Target, an STI1 domain-containing protein from Rotaria: MEGYQQCTIGSSDDSEEVRKRALADPEIQQILGDPSMCLILDQMQNEPLAICEHLRNPVIAQKIQKLMNAGIIAIHLI

Starting binder, a nanobody (VHH) of 116 residues: EVQLVESGGGLVQAGGSLGLSCSASGLTDDYVTWGWYRQAPGKQREFVARIAWSGIIKYADTVKGRFTISRDNAKNTVYLQMNSLKPEDTAVYYCSSRELFREEYWGQGTLVTVSS

The two are predicted to dock like this:
């Protein structure tokens, strides 16, 4: 029965100022405006079971890591 | 605190059209995903339509081709144009908004009744 790990994704625990600065960063804006990434991020936000599968793609994982490092999102293994 | 107010609900004949709107106050950035959901009496709330911050749109299969979601970022408002309405579209319609990966907020709902 218990053979699948779940992840959750949410806002980073950083301040409003950190978030505002990150969202103004052109590199972050490019990631958030990329149609492929928009579909992936939307799915991850609404379907927690999809999170781990997307992270298996190294290009996607790298972009997700940039969003995490900037203080936009946090991913938690449940 | 984000607050959402829906408007535009009412009574309409089958085959008719109705436009809903939802305005948000308290949003802090432009990376907002808007959603419409509905709940008929005795049923679970179901997804109707969503428009992501990027402009990517998704619809429930039951409304494709009949409903159109749109938004006005300058007014912090989302719309749902409902055409070719059927009695099974009768429900309380809720809007939602969510800043990227933040808490989702919901309106109190607007009743749409479609009579035959």
């Amino acid at each position: 029965m218990e053979g699948y790990q779940q992840c959750t994704i949410g806002s980073s625990d950083d301040s409003e100022e950190v978030r505002k600065r990150a969202l103004a960063d052109p590199e972050i804006q490019q990631i958030l405006g990329d149609p492929s990434m928009c579909l992936i991020l939307d799915q991850m936000q609404n379907e927690p079971l999809a999170i781990c599968e997307h992270l298996r793609n190294p290009v996607i994982a790298q972009k997700i890591q940039k969003l995490m490092n900037a203080g936009i999102i946090a991913i938690h293994l449940i | 605190e984000v607050q959402l107010v829906e408007s535009g609900g009412g009574l309409v004949q089958a085959g008719g059209s109705l436009g809903l709107s939802c305005s948000a106050s308290g949003l802090t950035d432009d990376y907002v995903t808007w959603g419409w959901y509905r709940q008929a009496p005795g049923k679970q709330r179901e997804f109707v339509a969503r428009i992501a911050w990027s402009g990517i749109i998704k619809y429930a299969d039951t409304v494709k081709g009949r409903f159109t979601i749109s938004r006005d970022n300058a007014k912090n408002t989302v719309y749902l144009q409902m055409n070719s309405l059927k009695p099974e579209d009768t429900a309380v319609y809720y809007c939602s908004s969510r800043e990227l990966f933040r808490e989702e907020y919901w309106g109190q709902g607007t009743l749409v009744t479609v009579s035959s």

Residues are numbered sequentially along each chain, not by an antibody scheme. All structures and effects described here come from computation, not from experiment.

The site is largely helical. On the target, Leu23, Leu32, Cys38, Leu39 and Leu41 offer nonpolar surface, Glu16, Arg19 and Asp42 supply charges, and Ile9, Gly10, Ser11 and Ile73 lie in strands. The binder's CDR1 loop meets Arg19, Leu23 and Leu32, while CDR2 covers the region around Cys38. CDR3 reaches the strands, Glu16, Arg19 and Gln45.

Each trial alters the baseline, the best design so far, which at first is the starting binder.

## Trial 1: D30S

Binder Asp30, in CDR1, has no lasting contact with the target. With serine in its place, predicted affinity is essentially unchanged, and the baseline stands. Ser30 makes no steady contact either, which probably explains why losing the charge matters so little.

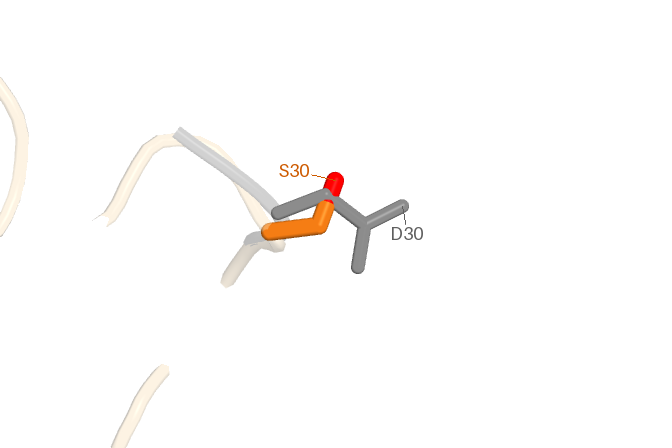
D30S, with no target residue near enough to draw; close-ups show old side chains in gray, new ones in orange and target residues in blue. Each close-up shows one of several predicted models, with close polar atoms joined by dashes; a bond that most other predictions lack is treated as absent in the text.

## Trial 2: F101W

Binder Phe101, in CDR3, packs against target Ile9, Gly10, Leu41, Gln45 and Ile73, and its backbone hydrogen-bonds to Gln45 and the Ser11 backbone. Tryptophan here decreases predicted affinity and is not kept. Trp101 preserves these contacts and also reaches target Leu32 and Ile72. The larger ring may crowd the site, so touching more residues need not mean fitting better.

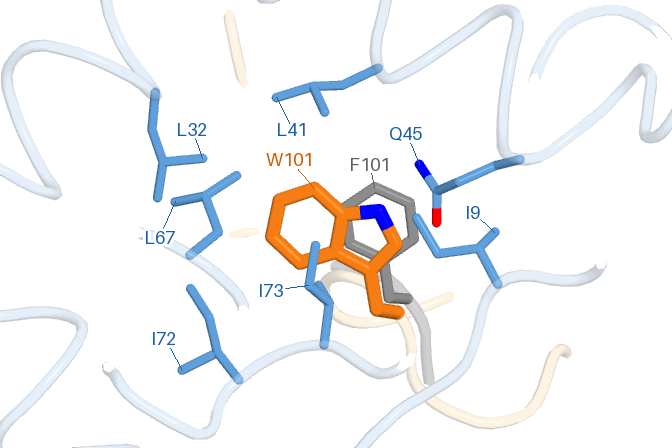
F101W among target Ile9, Leu32, Leu41, Gln45, Ile72 and Ile73.

## Trial 3: R98S+E99D

In CDR3, binder Arg98 rests against target Gln45, and Glu99 only grazes Arg19 and Gln45. Predicted affinity decreases when both are shortened, so the pair is dropped. Ser98 has no steady contact, and Asp99 just brushes Arg19. Hydrogen bonds also disappear between binder Trp53 and the target Leu32 backbone, and between the binder Phe101 backbone and target Gln45. These peripheral residues may help position their neighbors, though their effects cannot be separated.

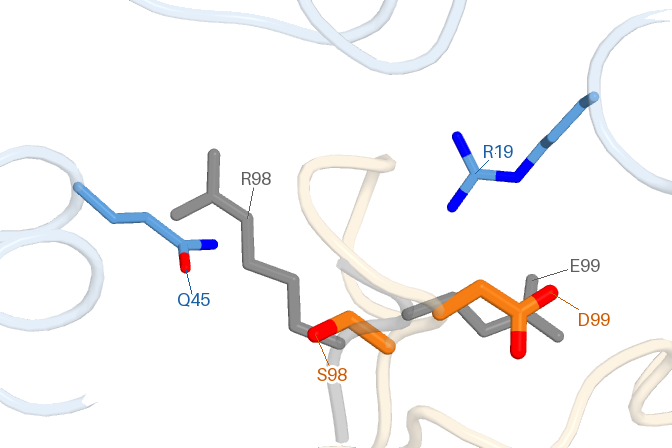
R98S+E99D beside target Arg19 and Gln45.

## Trial 4: L100F

Binder Leu100, in CDR3, touches target Leu32 and hydrogen-bonds through its backbone to Arg19. Phenylalanine brings a decrease in predicted affinity, and leucine stays. Phe100 retains both interactions and adds target Leu41, Ile72 and Ile73. The contacts alone do not explain the loss, although a rigid ring may fit less comfortably than a branched chain.

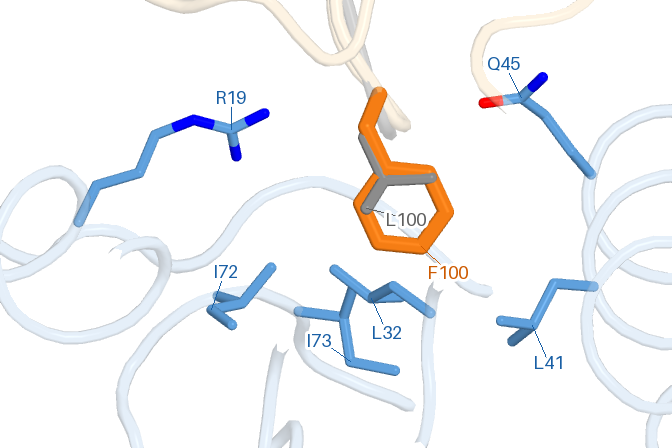
L100F with target Arg19, Leu32, Leu41, Ile72 and Ile73.

## Trial 5: R98N

Binder Arg98, which packs against target Gln45, now changes alone. Predicted affinity holds about level, and the baseline keeps arginine. Asn98 hardly reaches Gln45, suggesting that neither this packing nor the positive charge contributes much. The decrease in trial 3 may therefore stem from serine in particular, from E99D or from their combination.

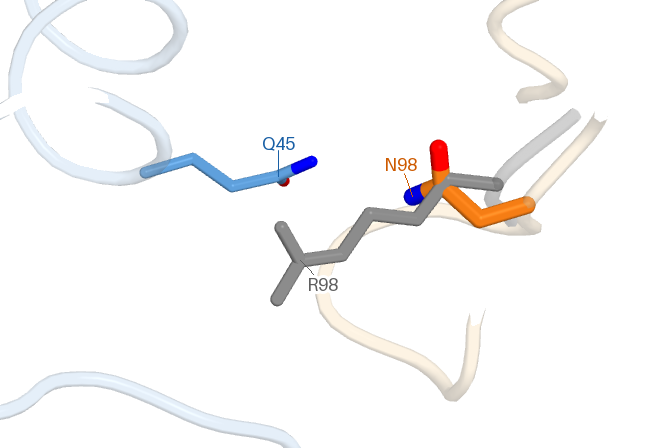
R98N next to target Gln45.

## Trial 6: Y31F+W53R

Binder Tyr31, in CDR1, lies against target Leu23 and Leu32. Trp53, in CDR2, packs on target Cys38 and Leu41 and hydrogen-bonds to the Leu32 backbone. Predicted affinity decreases sharply, and both changes are discarded. No reliable pose emerges, so new contacts cannot be assigned. Putting a charge on nonpolar surface seems more disruptive than removing a hydroxyl, but neither change is tested alone.

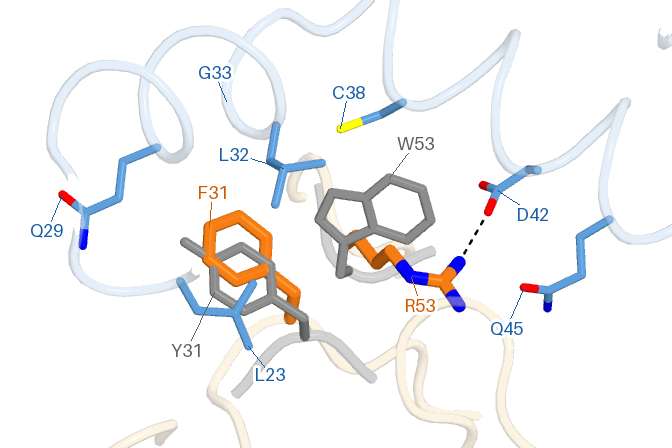
Y31F+W53R near target Leu23, Leu32, Cys38 and Asp42.

## Trial 7: D29N+S54D

Binder Asp29, in CDR1, forms a salt bridge with target Arg19 and touches Leu23, while Ser54, in CDR2, sits against Cys38. The result is a large decrease in predicted affinity, leaving the baseline as it is. The variant cannot be placed on the target with confidence. Neutralizing Asp29 removes a charge pair, and Asp54 would bring a carboxylate to a poorly polar patch; either could be responsible.

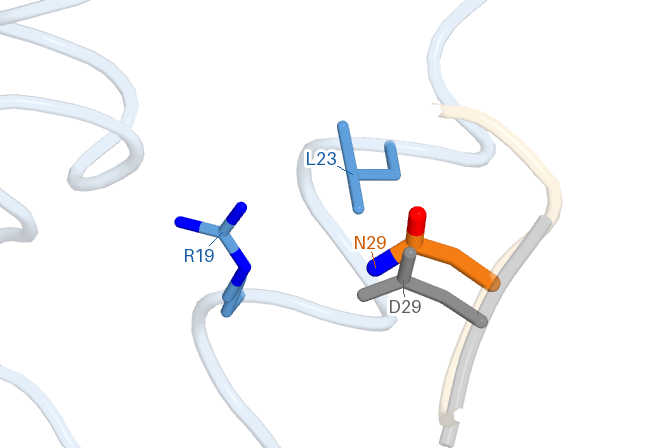
The D29N change beside target Arg19 and Leu23.

## Trial 8: F101V

Valine replaces binder Phe101, whose contacts are target Ile9, Gly10, Ser11, Leu41, Gln45 and Ile73. Predicted affinity increases, and this design becomes the baseline.

Val101 gives up Leu41 but keeps the other contacts, including the backbone hydrogen bonds, and now packs against Ser11 too. Binder Leu100 takes over target Leu41, and binder Ile56 gains target Pro35. Valine favors an extended backbone, which suits pairing with a strand. Set beside the tryptophan result, this suggests that a compact side chain lets the binder settle better.

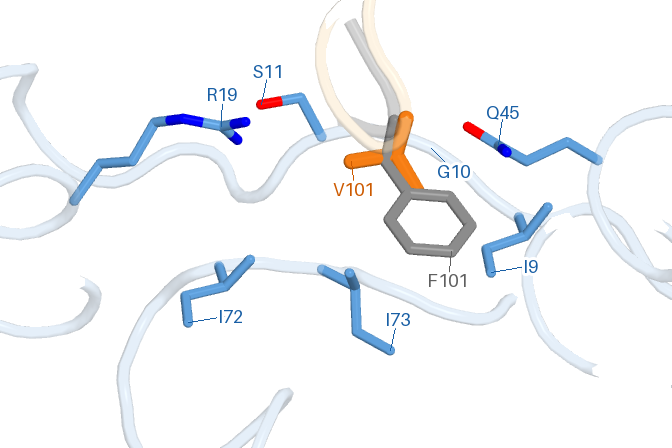
F101V with target Ile9, Gly10, Ser11, Gln45 and Ile73.

## Trial 9: V101Q

Binder Val101 packs against the target strands and Gln45, pairing backbone to backbone with Ser11. With glutamine, predicted affinity decreases steeply, so valine remains. Gln101 hydrogen-bonds to the backbones of target Gly10 and Ala74, but loses the Ser11 pairing and the packing on Ser11 and Gln45. The new bonds apparently cannot repay those losses and the cost of placing an amide between isoleucines.

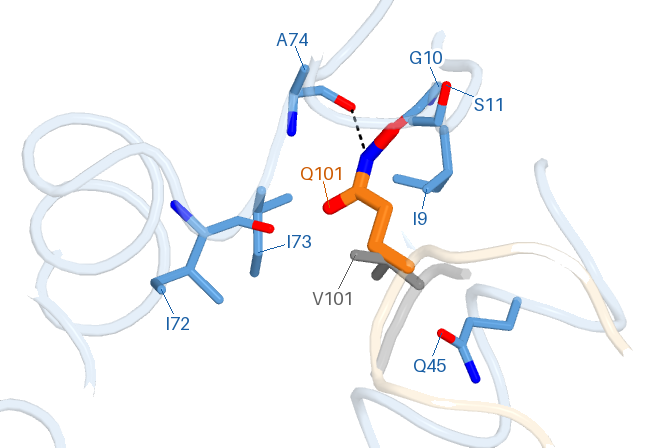
V101Q with target Ile9, Gly10, Ser11, Gln45, Ile73 and Ala74.

## Trial 10: Y31W+L100E

Binder Tyr31 touches target Leu23 and Leu32. Leu100 now contacts target Leu32 and Leu41, with its backbone bonded to Arg19. This pair greatly decreases predicted affinity and is set aside. The pose is too uncertain to read contacts from. A glutamate among leucines would be costly to strip of water, and a bulkier residue 31 might add crowding.

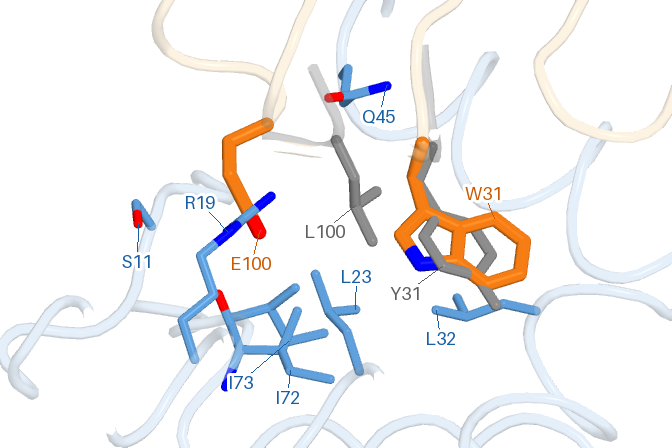
Y31W+L100E laid onto the baseline pose, near target Arg19, Leu23 and Leu32.

## Trial 11: E99Q+R102W

Binder Glu99 lightly touches target Arg19 and Gln45. Arg102, also in CDR3, forms a salt bridge with target Glu16 and lies against the like-charged Arg19. A marked decrease in predicted affinity follows, and neither change is kept.

Gln99 has no steady contact. Trp102 packs on target Ser11 and Arg19 and hydrogen-bonds to the Ile72 backbone, but the Glu16 bridge is gone. Target Arg19 also loses its salt bridge to binder Asp29 and its hydrogen bond to the Leu100 backbone. Some added nonpolar packing seems unable to replace this polar network.

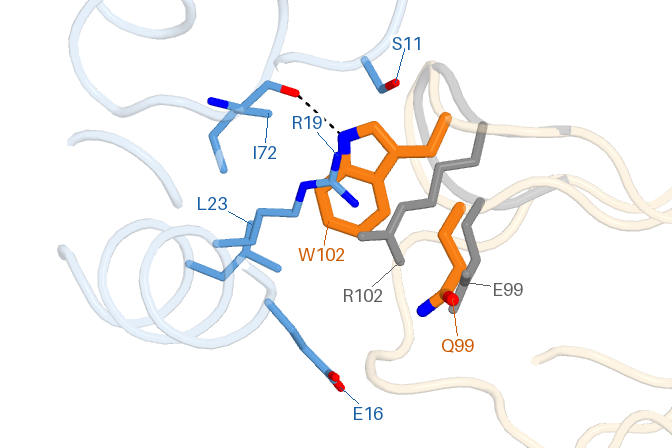
E99Q+R102W with target Ser11, Glu16, Arg19 and Ile72.

## Trial 12: W53M+E99S

Binder Trp53 packs on target Leu32, Cys38 and Leu41 and bonds to the Leu32 backbone, whereas Glu99 skims Arg19 and Gln45. Predicted affinity again decreases heavily, no dependable pose is found, and the baseline stays. Methionine is nonpolar but lacks tryptophan's flat face and hydrogen-bond donor. That is a plausible cause, though E99S may contribute.

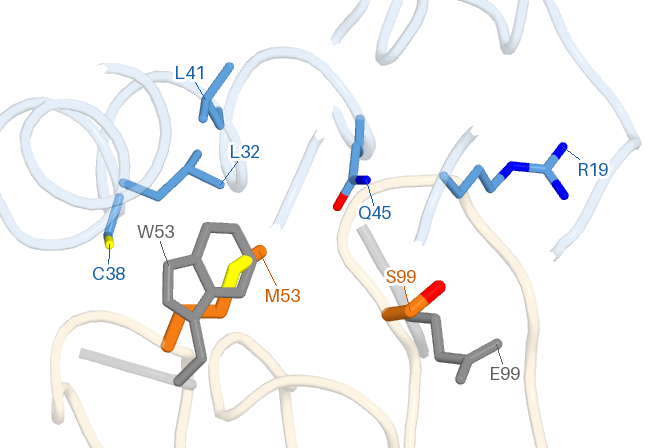
W53M+E99S with target Arg19, Leu32, Cys38, Leu41 and Gln45.

## Trial 13: Y31N+I56Y

Binder Tyr31 covers target Leu23 and Leu32, and Ile56, in CDR2, meets Pro35 and Leu39. Together the changes produce a large decrease in predicted affinity and are dropped. With no trustworthy pose, the reason is open: asparagine may cover the leucines poorly, or tyrosine may be too large for the space at position 56.

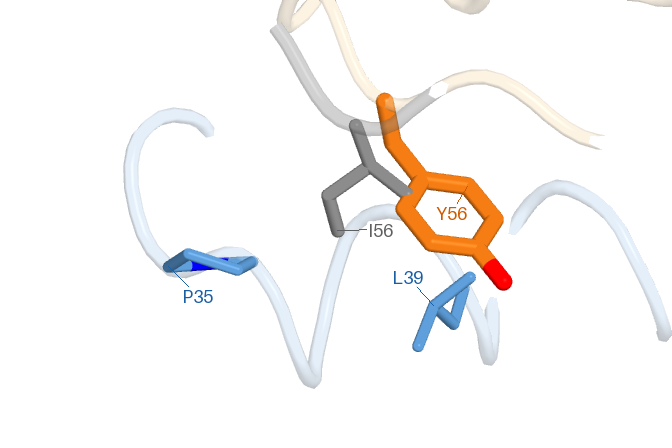
The I56Y change beside target Pro35 and Leu39.

## Trial 14: W53N+E99R

Binder Trp53, set against target Leu32, Cys38 and Leu41, becomes asparagine. Glu99, on the fringe of target Arg19 and Gln45, reverses its charge. Predicted affinity decreases strongly, and the baseline is retained.

The binder shifts on the target. Asn53 has no lasting contact, while Arg99 forms a salt bridge with target Glu16 but lies close to Arg19. Binder Arg50 loses its bridge to target Asp42, and the Leu100 backbone loses its bond to target Arg19. Every pair that replaces Trp53 has fared badly, which points to an anchoring role without isolating it.

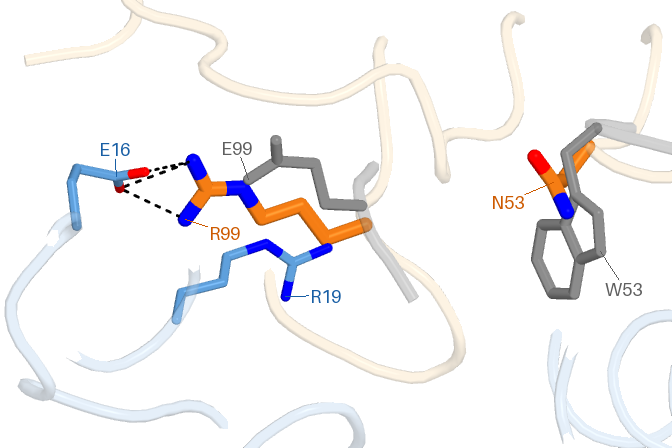
W53N+E99R with target Glu16 and Arg19, the earlier binder laid onto the new pose.

## Trial 15: A52Y+R102K

Binder Ala52, in CDR2, scarcely reaches target Cys38. Arg102 pairs with target Glu16 and rests on Arg19. Here predicted affinity increases, and both changes enter the baseline.

Tyr52 packs on target Cys38, Leu39 and Asp42 and hydrogen-bonds to Asp42, which loses its salt bridge with binder Arg50. Lys102 reproduces the arginine's contacts. Filling unused space with a ring that also offers a hydroxyl is the likelier source of the gain, but the lysine may share in it.

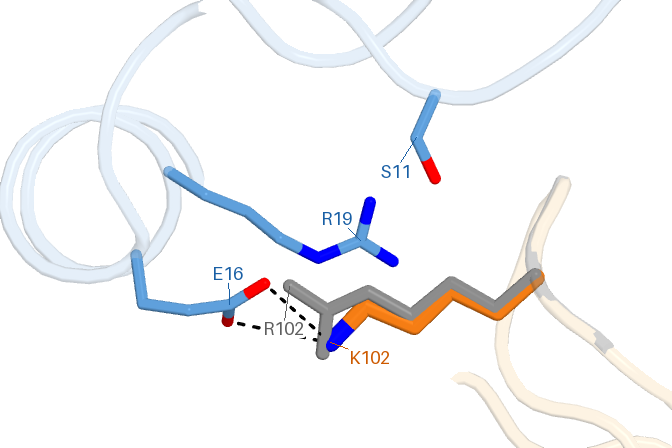
The R102K change with target Ser11, Glu16 and Arg19.

## Trial 16: Y31T+S54A

Binder Tyr31 packs on target Leu23 and Leu32, and Ser54 on Cys38. With both made smaller, predicted affinity increases, giving a new baseline.

Thr31 keeps Leu23, releases Leu32 and hydrogen-bonds to target Arg19. Ala54 fits against target Gly33 and Cys38. Binder Trp53 and Ile56 pick up packing on target Leu32 and Cys38, respectively. The added polar bond and a closer CDR2 fit could each help. Evidently position 31 need not be aromatic.

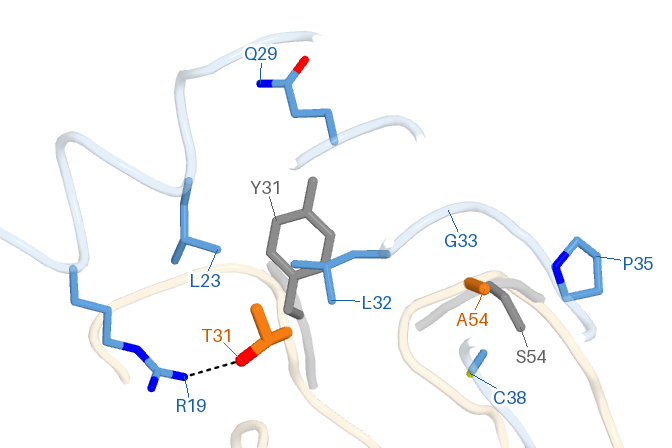
Y31T+S54A with target Arg19, Leu23, Leu32, Gly33 and Cys38.

## Trial 17: A54Y

Binder Ala54 nestles against target Gly33 and Cys38. Tyrosine causes a large decrease in predicted affinity, so alanine is kept. The variant has no credible pose. Since this change stands alone, the loss belongs to position 54, where the nearby target helix probably leaves no room for a ring.

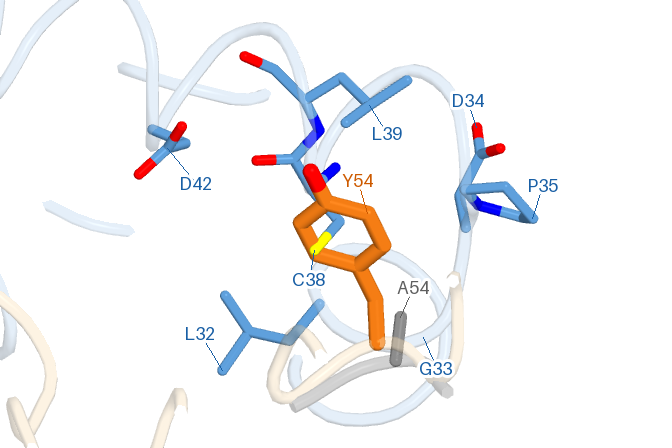
A54Y laid onto the baseline pose, near target Gly33, Pro35 and Cys38.

## The resulting design

The best design is that of trial 16, carrying Y31T+A52Y+S54A+F101V+R102K. Its interface is modelled with confidence, and its predicted affinity is far higher than that of the starting binder.

Final sequence: EVQLVESGGGLVQAGGSLGLSCSASGLTDDTVTWGWYRQAPGKQREFVARIYWAGIIKYADTVKGRFTISRDNAKNTVYLQMNSLKPEDTAVYYCSSRELVKEEYWGQGTLVTVSS

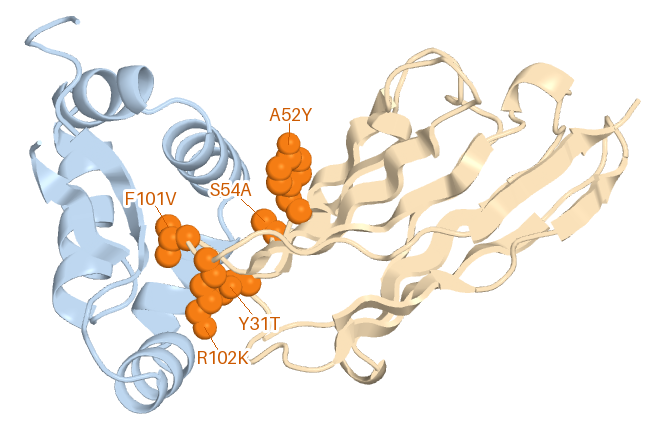
The final complex, with the target in pale blue, the binder in pale orange and the changed side chains as orange spheres.

## What this target wants

In CDR3, the predictions favor compact nonpolar side chains: Val101 against the target strands, its backbone paired with Ser11, and Leu100 against target Leu41 and Ile73. In CDR2, they favor Trp53 on target Leu32, Cys38 and Leu41, Tyr52 reaching Asp42, a small residue at 54, and Ile56 on Pro35 and Leu39. At the charged edge, they favor a positive residue at 102 for target Glu16, with Asp29 and Thr31 engaging Arg19. Binder positions 30 and 98 show some tolerance.

The clearest things to avoid are extra bulk at binder positions 54, 100 and 101, and glutamine at 101. Paired changes also argue, less directly, against replacing Trp53, putting charge on the nonpolar surface or disrupting the bonds to target Arg19. Throughout, predicted affinity appears to follow fit and preserved polar bonds more than the sheer extent of contact.